Side chains at an antibody interface with azurin

The target is azurin, a small bacterial copper protein that carries electrons. Its sequence is: ACDVSIEGNDSMQFNTKSIVVDKTCKEFTINLKHTGKLPKAAMGHNVVVSKKSDESAVATDGMKAGLNNDYVKAGDERVIAHTSVIGGGETDSVTFDVSKLKEGEDYAFFCSFPGHWSIMKGTIELGS

The site combines largely nonpolar loop patches with neighboring helices. The binder is an antibody Fv, starting from: VH: QVQLVQSGAEVKKPGASVKVSCKASGYTSDVLFIHWVRQAPGQGLEWMGYIVINYGHTKYNEKFKGKATMTSDTSASTAYMELSSLRSDDTAVYYCARQVGLGTRTMDYWGQGTTVTVSS VL: DIVMTQSPSTLSASVGDRVTITCKASQSIFILLAWYQQKPGKAPKLLISDADRLESGVPSRFSGSGSGTEFTLTISSLQPDDFATYFCQQYLIIPWTFGQGTKLEIK

Predicted complex (target, then binder):
Amino acid sequence: ACDVSIEGNDSMQFNTKSIVVDKTCKEFTINLKHTGKLPKAAMGHNVVVSKKSDESAVATDGMKAGLNNDYVKAGDERVIAHTSVIGGGETDSVTFDVSKLKEGEDYAFFCSFPGHWSIMKGTIELGS
Amino acid sequence: QVQLVQSGAEVKKPGASVKVSCKASGYTSDVLFIHWVRQAPGQGLEWMGYIVINYGHTKYNEKFKGKATMTSDTSASTAYMELSSLRSDDTAVYYCARQVGLGTRTMDYWGQGTTVTVSS
Amino acid sequence: DIVMTQSPSTLSASVGDRVTITCKASQSIFILLAWYQQKPGKAPKLLISDADRLESGVPSRFSGSGSGTEFTLTISSLQPDDFATYFCQQYLIIPWTFGQGTKLEIK
């Protein structure tokens, strides 16, 4: 399928560390669900997709951008896709063009909420 | 204004348990993380974990899993930390400290500390 | 775990002196570094968060700088109230960790 469902919880964990994107897909959708109870100001989660090499810089700039900007710097060209920041019981989705993922490049997904990205992260890659 | 008031000093024998309380007072609409930090005599500071008072959600430093148990009483705005199977090297001052959940903030207000002495 | 190393361990200085305390992280913590002041028998007090953001009510003679792995706390002109122990702390990765402390003593 050309989508994936990801859960984030109150323990600062995603339920997966790997997303495989079928390269026959034109578009790919990430569906995020927050399975916890804590509000987004305290335990908010998003999913941000970037090159693995950009992860730390995107996360750091996102912390400065604040919650009102979903902890993503406005106009950050390093960001391939991101959901909004959601709190417990909420959902959000993002769809991106699969052509933005190049073969041979390393990509990551992570939560950019402050303090989360060191634990809430994984790889996203094109499948065969 | 929020204050954190901890329970009084405790003297225990090895093998006993102790439960330290941390009462948050003052009104706030913010989510209240209560962190626990220990300081052995003449030593530095060690982060033990946190609890979110209104939700009972906890996260532990792996070093203290099995030693410390954090609980809360939402109606009393109080966090608790129980230390089990006390040993002499558990002698320390135990602080609670708050984190108001708004981004990258850390522990911005601390309780007065509770001295736990374990004598062999 | 991220190891935080402070230097010096002890610093002797006089009122009016400019002092600098350094903190090194074993891996990049970006700007997620706090400085605390602790006086004997008292709880730590947060002085600086996010490496350089002075907390409300903290005198302007305190300043912080740095990013990545190396950080500095500076007191531009020591006052009698500043003789204390200072700790740095990272809050990027659980478990949160502190430096071993720097005791600032009167000369």
């Amino acid at each position: 399928a050309c989508d994936v469902s990801i859960e984030g919880n109150d323990s600062m964990q995603f339920n997966t560390k790997s997303i495989v994107v079928d390269k026959t897909c034109k578009e790919f959708t990430i569906n995020l669900k927050h399975t916890g109870k804590l509000p987004k100001a305290a335990m908010g989660h998003n999913v941000v997709v970037s090159k693995k090499s950009d992860e730390s810089a995107v996360a750091t700039d996102g912390m400065k951008a604040g919650l009102n900007n979903d902890y993503v710097k406005a106009g950050d060209e390093r960001v391939i896709a991101h959901t909004s920041v959601i709190g417990g019981g909420e959902t959000d989705s993002v769809t991106f063009d699969v052509s933005k993922l190049k073969e041979g490049e390393d990509y990551a997904f992570f939560c950019s909420f402050p303090g989360h990205w060191s634990i809430m992260k994984g790889t996203i890659e094109l499948g065969s | 204004q929020v204050q954190l008031v901890q329970s009084g000093a405790e003297v225990k024998k090895p093998g006993a348990s102790v439960k330290v309380s941390c009462k948050a007072s003052g009104y706030t609409s913010d989510v209240l993380f209560i962190h626990w930090v220990r300081q052995a005599p003449g030593q530095g500071l060690e982060w033990m974990g946190y609890i979110v008072i209104n939700y009972g959600h906890t996260k532990y430093n792996e070093k203290f899993k099995g030693k410390a148990t954090m609980t809360s009483d939402t109606s009393a705005s109080t966090a608790y930390m129980e230390l089990s199977s006390l040993r002499s090297d558990d002698t320390a001052v135990y602080y609670c400290a708050r984190q108001v959940g708004l981004g990258t903030r850390t522990m911005d207000y601390w309780g007065q500390g509770t001295t736990v002495t374990v004598s062999s | 775990d991220i190891v935080m190393t402070q230097s010096p361990s002890t610093l002797s200085a006089s009122v009016g002196d400019r002092v600098t305390i350094t903190c090194k992280a074993s891996q990049s913590i970006f700007i997620l570094l706090a400085w605390y002041q602790q006086k004997p028998g008292k709880a730590p007090k947060l002085l600086i968060s996010d490496a350089d953001r002075l907390e409300s009510g903290v005198p302007s003679r305190f300043s912080g700088s740095g990013s990545g792995t190396e950080f500095t706390l500076t007191i531009s002109s020591l006052q009698p109230d500043d003789f204390a122990t200072y700790f740095c702390q990272q809050y990027l990765i659980i478990p949160w960790t502190f430096g071993q402390g720097t005791k600032l003593e009167i000369k």

All structures and outcomes here come from computer prediction, and none from laboratory measurement. Binder residues carry H: or L: for the heavy or light chain, each numbered sequentially, while azurin residues have no prefix. Each trial builds on and is compared with the parent, the best design so far.

What does H:H57F/L:F30L do, when H:His57 lies against Asp10 and Leu38, and L:Phe30 against Ser56 and Trp117? Predicted binding is essentially unchanged, and the parent stays. H:Phe57 trades Asp10 for Met43, L:Leu30 keeps only Trp117, and L:Ile31 reaches Lys64. These gains and losses may cancel.

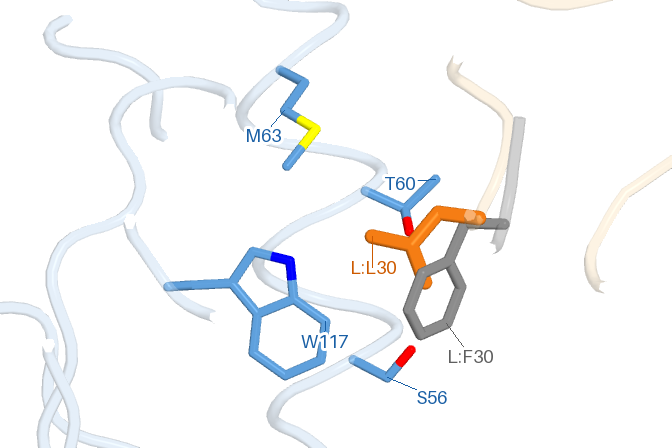
L:F30L is shown with the old side chain gray, the new one orange, and azurin's Ser56, Thr60, Met63 and Trp117 blue. The close-ups each come from a single predicted structure, whose polar contacts are dashed; the text follows the consensus of the predictions, so the two can differ.

How does H:H57F/L:L92N/L:I93L fare? Besides the same histidine, it replaces L:Leu92, which rests on Trp117 and Ser118, and L:Ile93, which grazes Ser118. Predicted binding is reduced. The complex cannot be modelled reliably, so no contacts explain the loss.

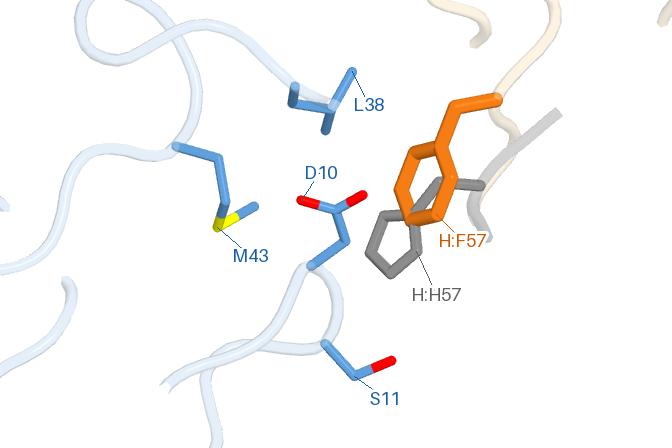
H:H57F is shown near Asp10, Ser11, Leu38 and Met43.

What about H:F33W/H:Y50N, where H:Phe33 sits on Ala42 and H:Tyr50 just brushes Met43? The pair reduces predicted binding and leaves the binder's placement uncertain. Tryptophan may crowd Ala42, or asparagine may remove aromatic support, but the effects cannot be separated.

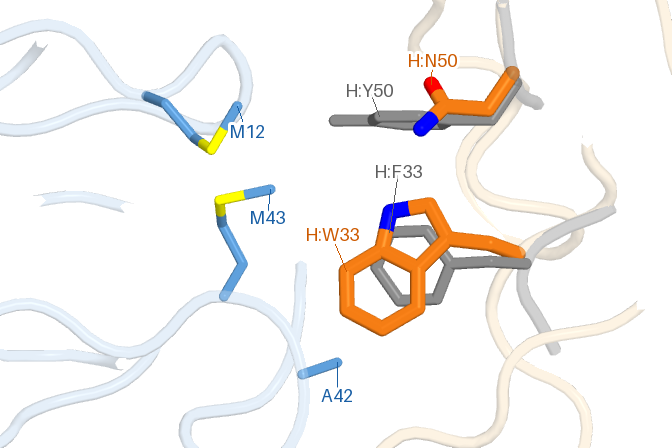
H:F33W/H:Y50N is overlaid on the parent's pose beside Met12, Ala42 and Met43.

What comes of H:V100I/L:I93L, given that H:Val100 has no consistent partner on azurin and L:Ile93 only skims Ser118? Predicted binding is about the same, so neither replacement is kept. H:Ile100 still finds no partner. L:Leu93 meets Ile119, a nonpolar contact that brings no clear benefit in this combination.

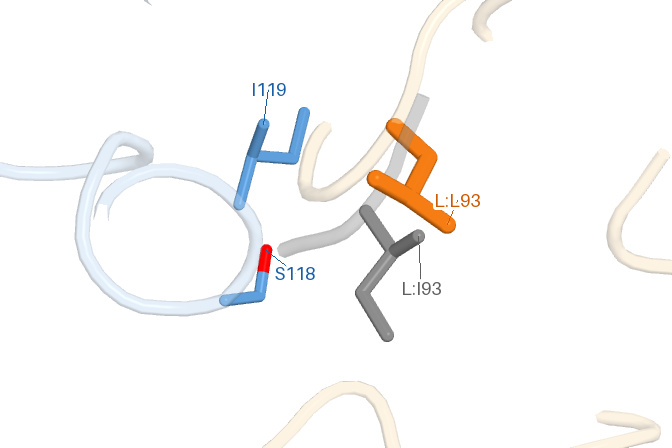
L:I93L is shown beside Ser118 and Ile119.

What happens when H:H57K alone replaces the histidine beside Asp10 and Leu38? Predicted binding is reduced, with no dependable structure to inspect. Lysine near an aspartate looks attractive, but a flexible charged chain may fit against Leu38 less well than a flat ring.

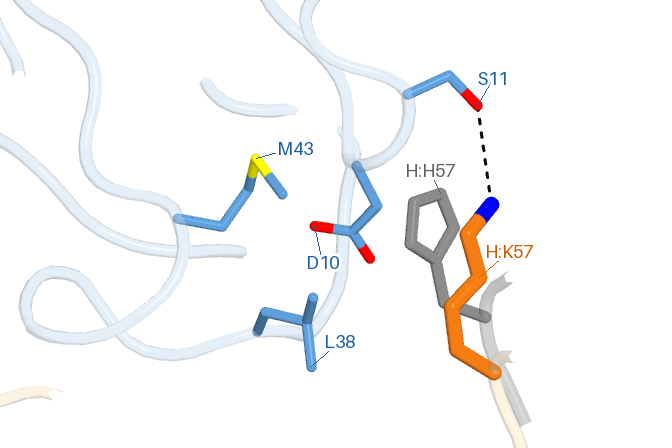
H:H57K is shown with Asp10, Ser11, Leu38 and Met43.

How does azurin respond to H:G101F/L:I94Y? H:Gly101, in the third heavy-chain loop, hardly reaches Ala41, and L:Ile94 makes no lasting contact. Predicted binding is improved, and this variant becomes the parent. H:Phe101 covers Ala41, Ala42 and Phe113, while L:Tyr94 leans on Met12. Both rings probably bury nonpolar surface that was left open, though their separate shares are unknown.

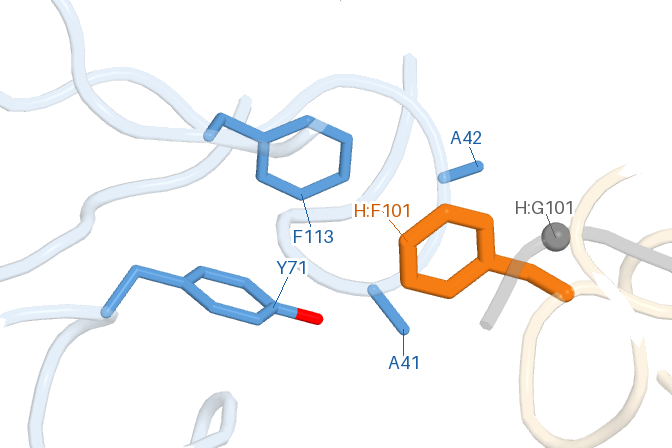
H:G101F is shown among Ala41, Ala42, Tyr71 and Phe113.

What follows from H:Y55N/H:L102E, with H:Tyr55 lying across Leu38 and Pro39 and H:Leu102 lacking a regular contact? Predicted binding is greatly reduced, and no trustworthy arrangement of the complex emerges. Losing the ring over a nonpolar patch could be responsible, as could bringing a charge near a hydrophobic interface.

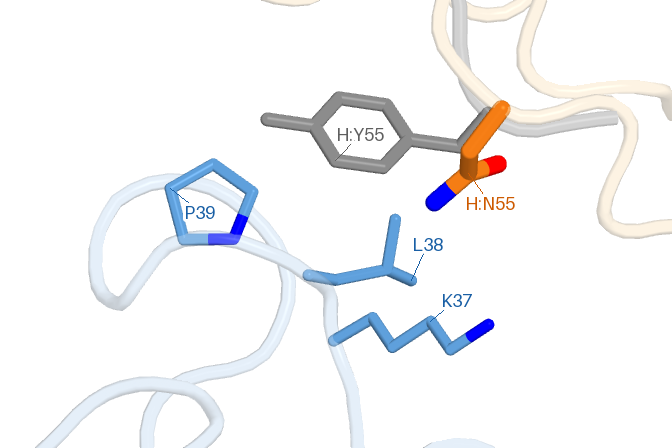
H:Y55N is superimposed on the parent's pose near Lys37, Leu38 and Pro39.

What does L:F30L/L:L92N do in this parent, where L:Phe30 touches Ser56 and Trp117 and L:Leu92 touches Ser118? It improves predicted binding, and both replacements are carried forward. L:Leu30 now contacts Met63 and Trp117, L:Asn92 sits lightly by Gly115 and Ser118, and H:Arg105 gains a hydrogen bond to the Met63 backbone. Leucine may suit the nonpolar pair, and asparagine the more polar edge. Each appeared earlier in a variant that brought no gain, so the accompanying residues seem to matter.

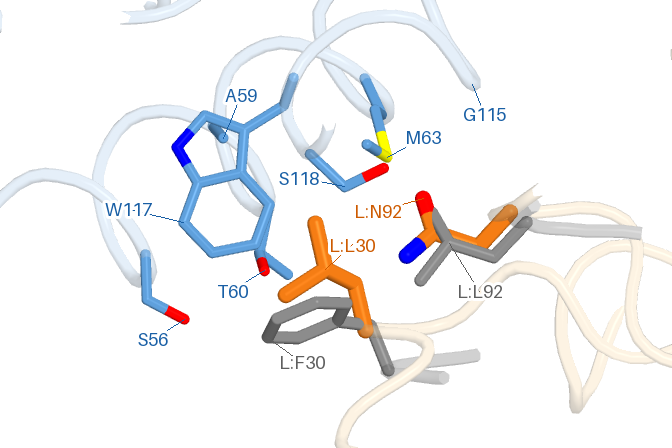
L:F30L/L:L92N is shown with Ser56, Met63, Gly115, Trp117 and Ser118.

And L:I93L by itself, with L:Ile93 now resting on Ser118? Predicted binding is improved, and the leucine joins the parent. Its contact shifts to Ile119, plausibly a better match for a hydrocarbon side chain than serine. The same shift brought no gain alongside H:V100I, so either that replacement or the different parent may account for the contrast.

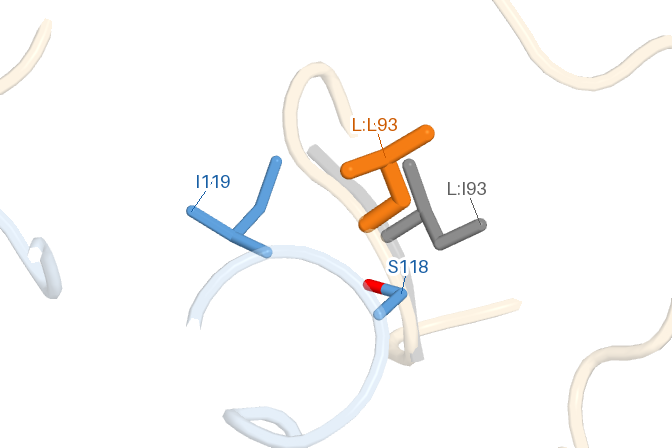
L:I93L is shown next to Ser118 and Ile119.

Where does H:V100I/H:F101R/H:R105Y lead? H:Val100 has no stable contact, H:Phe101 covers Ala41, Ala42 and Phe113, and H:Arg105 lies along Pro114. The three together reduce predicted binding. H:Ile100 remains unengaged, H:Arg101 loses Ala42, and H:Tyr105 adds Tyr71. A charge on this nonpolar patch may be costly, although the replacement at H:105 could also contribute.

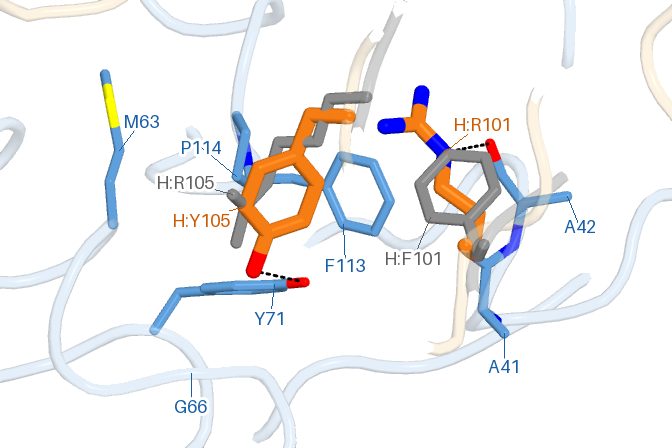
H:F101R/H:R105Y is shown with Ala41, Ala42, Met63, Tyr71, Phe113 and Pro114.

What of H:R105Y/L:I31L, which replaces the arginine on Pro114 and the isoleucine against Met63 and Lys64? Predicted binding is reduced. H:Tyr105 hydrogen-bonds to Tyr71 and touches Phe113 and Pro114, L:Leu31 adds Thr60, and L:Asp50 meets Met63 as L:Leu30 leaves it. The added contacts do not explain the decline. Both variants with H:Tyr105 fall behind, which suggests a preference for arginine, but neither isolates it.

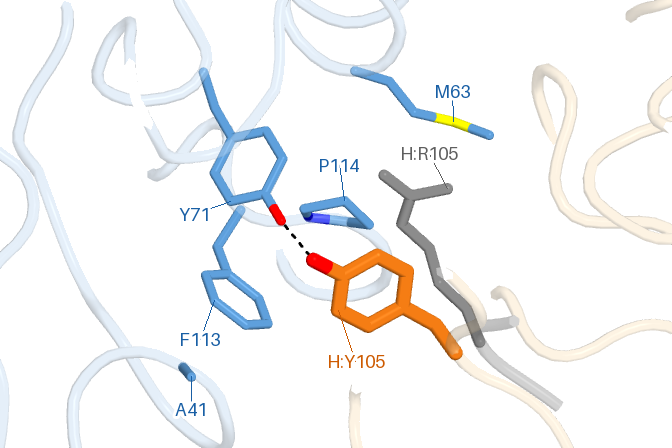
H:R105Y is shown near Met63, Tyr71, Phe113 and Pro114.

How does H:V52T/H:F101L compare, when H:Val52 just grazes Leu38 and H:Phe101 spans Ala41, Ala42 and Phe113? The result is reduced predicted binding. H:Thr52 grazes Leu38 as before, but H:Leu101 has no consistent contact, and a backbone hydrogen bond between L:Asn92 and Ser118 disappears. Uncovering the two alanines is a plausible cause.

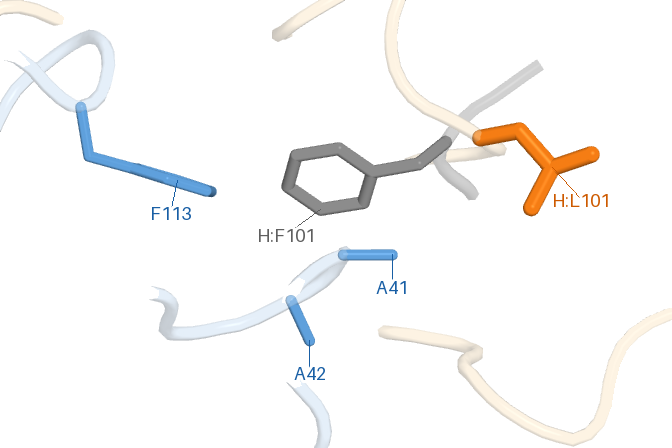
H:F101L is shown beside Ala41, Ala42 and Phe113.

What if H:V52Y puts a ring in place of that valine at the edge of Leu38? This reduces predicted binding. H:Tyr52 reaches Leu38 and Pro39, but H:Val31 and H:Tyr55 both lose Pro39. The tyrosine seems to compete for surface that its neighbors already cover.

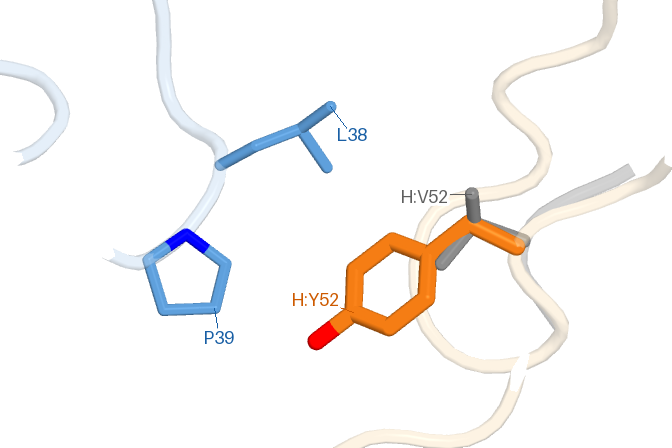
H:V52Y is shown with Leu38 and Pro39.

What is the effect of H:Y55F/H:F101P/L:I93A? In the parent, H:Tyr55 lies on Leu38 and Pro39, H:Phe101 on Ala41, Ala42 and Phe113, and L:Leu93 on Ile119. Predicted binding is improved, and all three replacements are kept. H:Phe55 retains both partners, H:Pro101 keeps the alanines, and L:Ala93 only brushes Ser118. Meanwhile H:Leu102 reaches Ala41 and Leu67, and H:Lys59 reaches Met12. Proline may shape the loop so that the neighboring leucine engages, but no single replacement can be credited.

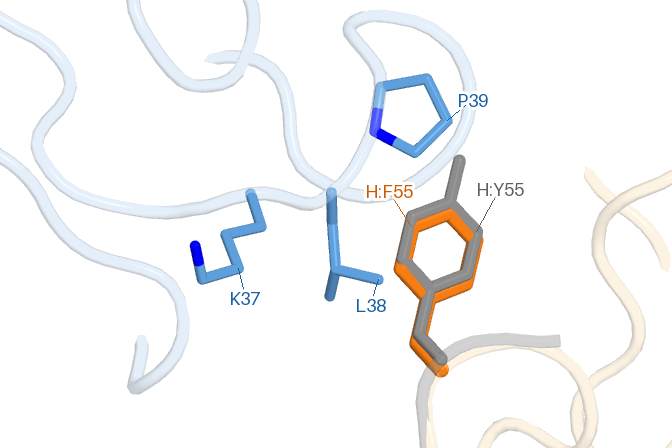
H:Y55F is shown beside Lys37, Leu38 and Pro39.

What happens when H:F33E exchanges the ring on Ala42 for a carboxylate? Predicted binding is sharply reduced. H:Glu33 finds no regular partner, H:Pro101 loses both alanines, and H:Lys59 loses Met12, although H:Arg105 gains Phe113 and L:Ile31 gains Lys64. Alanine offers a charge nothing to pair with, and the ring probably also supported the packing around it.

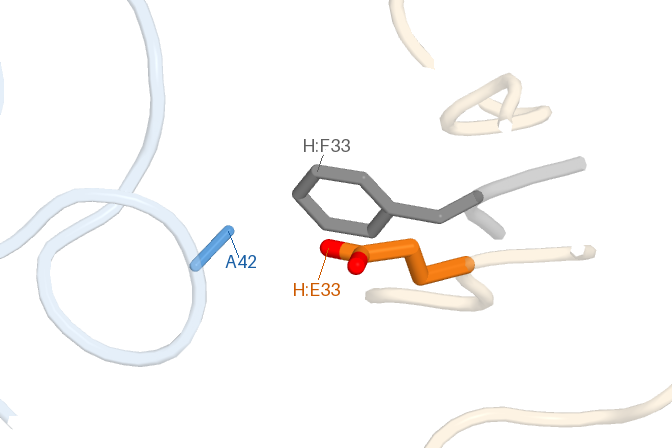
H:F33E is shown next to Ala42.

The best design of the series carries H:Y55F/H:G101P/L:F30L/L:L92N/L:I93A/L:I94Y, and its predicted binding is greatly improved over the start. Its sequence is: VH: QVQLVQSGAEVKKPGASVKVSCKASGYTSDVLFIHWVRQAPGQGLEWMGYIVINFGHTKYNEKFKGKATMTSDTSASTAYMELSSLRSDDTAVYYCARQVPLGTRTMDYWGQGTTVTVSS VL: DIVMTQSPSTLSASVGDRVTITCKASQSILILLAWYQQKPGKAPKLLISDADRLESGVPSRFSGSGSGTEFTLTISSLQPDDFATYFCQQYNAYPWTFGQGTKLEIK

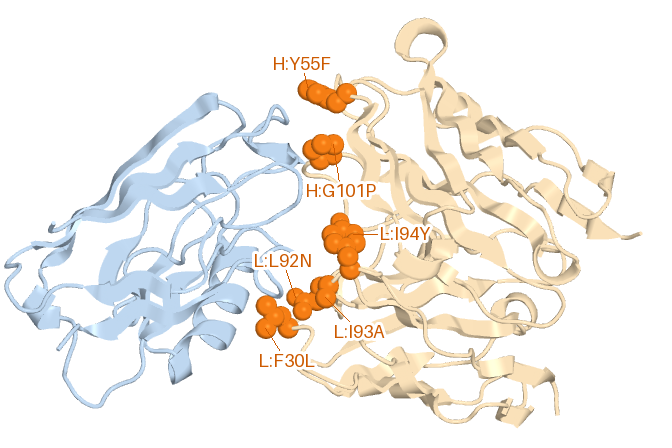
The whole final complex is shown with azurin pale blue, the binder pale orange, and side chains that differ from the start as orange spheres.

What, then, does azurin want from a binder? The predictions favor nonpolar heavy-chain cover for Leu38, Pro39, Ala41 and Ala42, supplied by H:Val31, aromatic rings at H:33 and H:55, and phenylalanine or proline at H:101, with H:Leu102 joining in beside the proline. On the light chain, they favor leucines at L:30 and L:32 against Met63, the first also meeting Trp117, and L:Tyr94 on Met12, which H:Lys59 shares. Polar residues fit where hydrogen bonds involve backbone atoms: H:His57 with Asp10, H:Arg105 with Met63, and L:Asn92 with Ser118.

The predictions disfavor glutamate at H:33, lysine at H:57 and a bulky tyrosine at H:52. Less certainly, because they came with other replacements, they also disfavor asparagine at H:55, arginine or leucine at H:101, glutamate at H:102 and tyrosine at H:105. Overall, they favor side chains that cover open nonpolar surface without displacing their neighbors.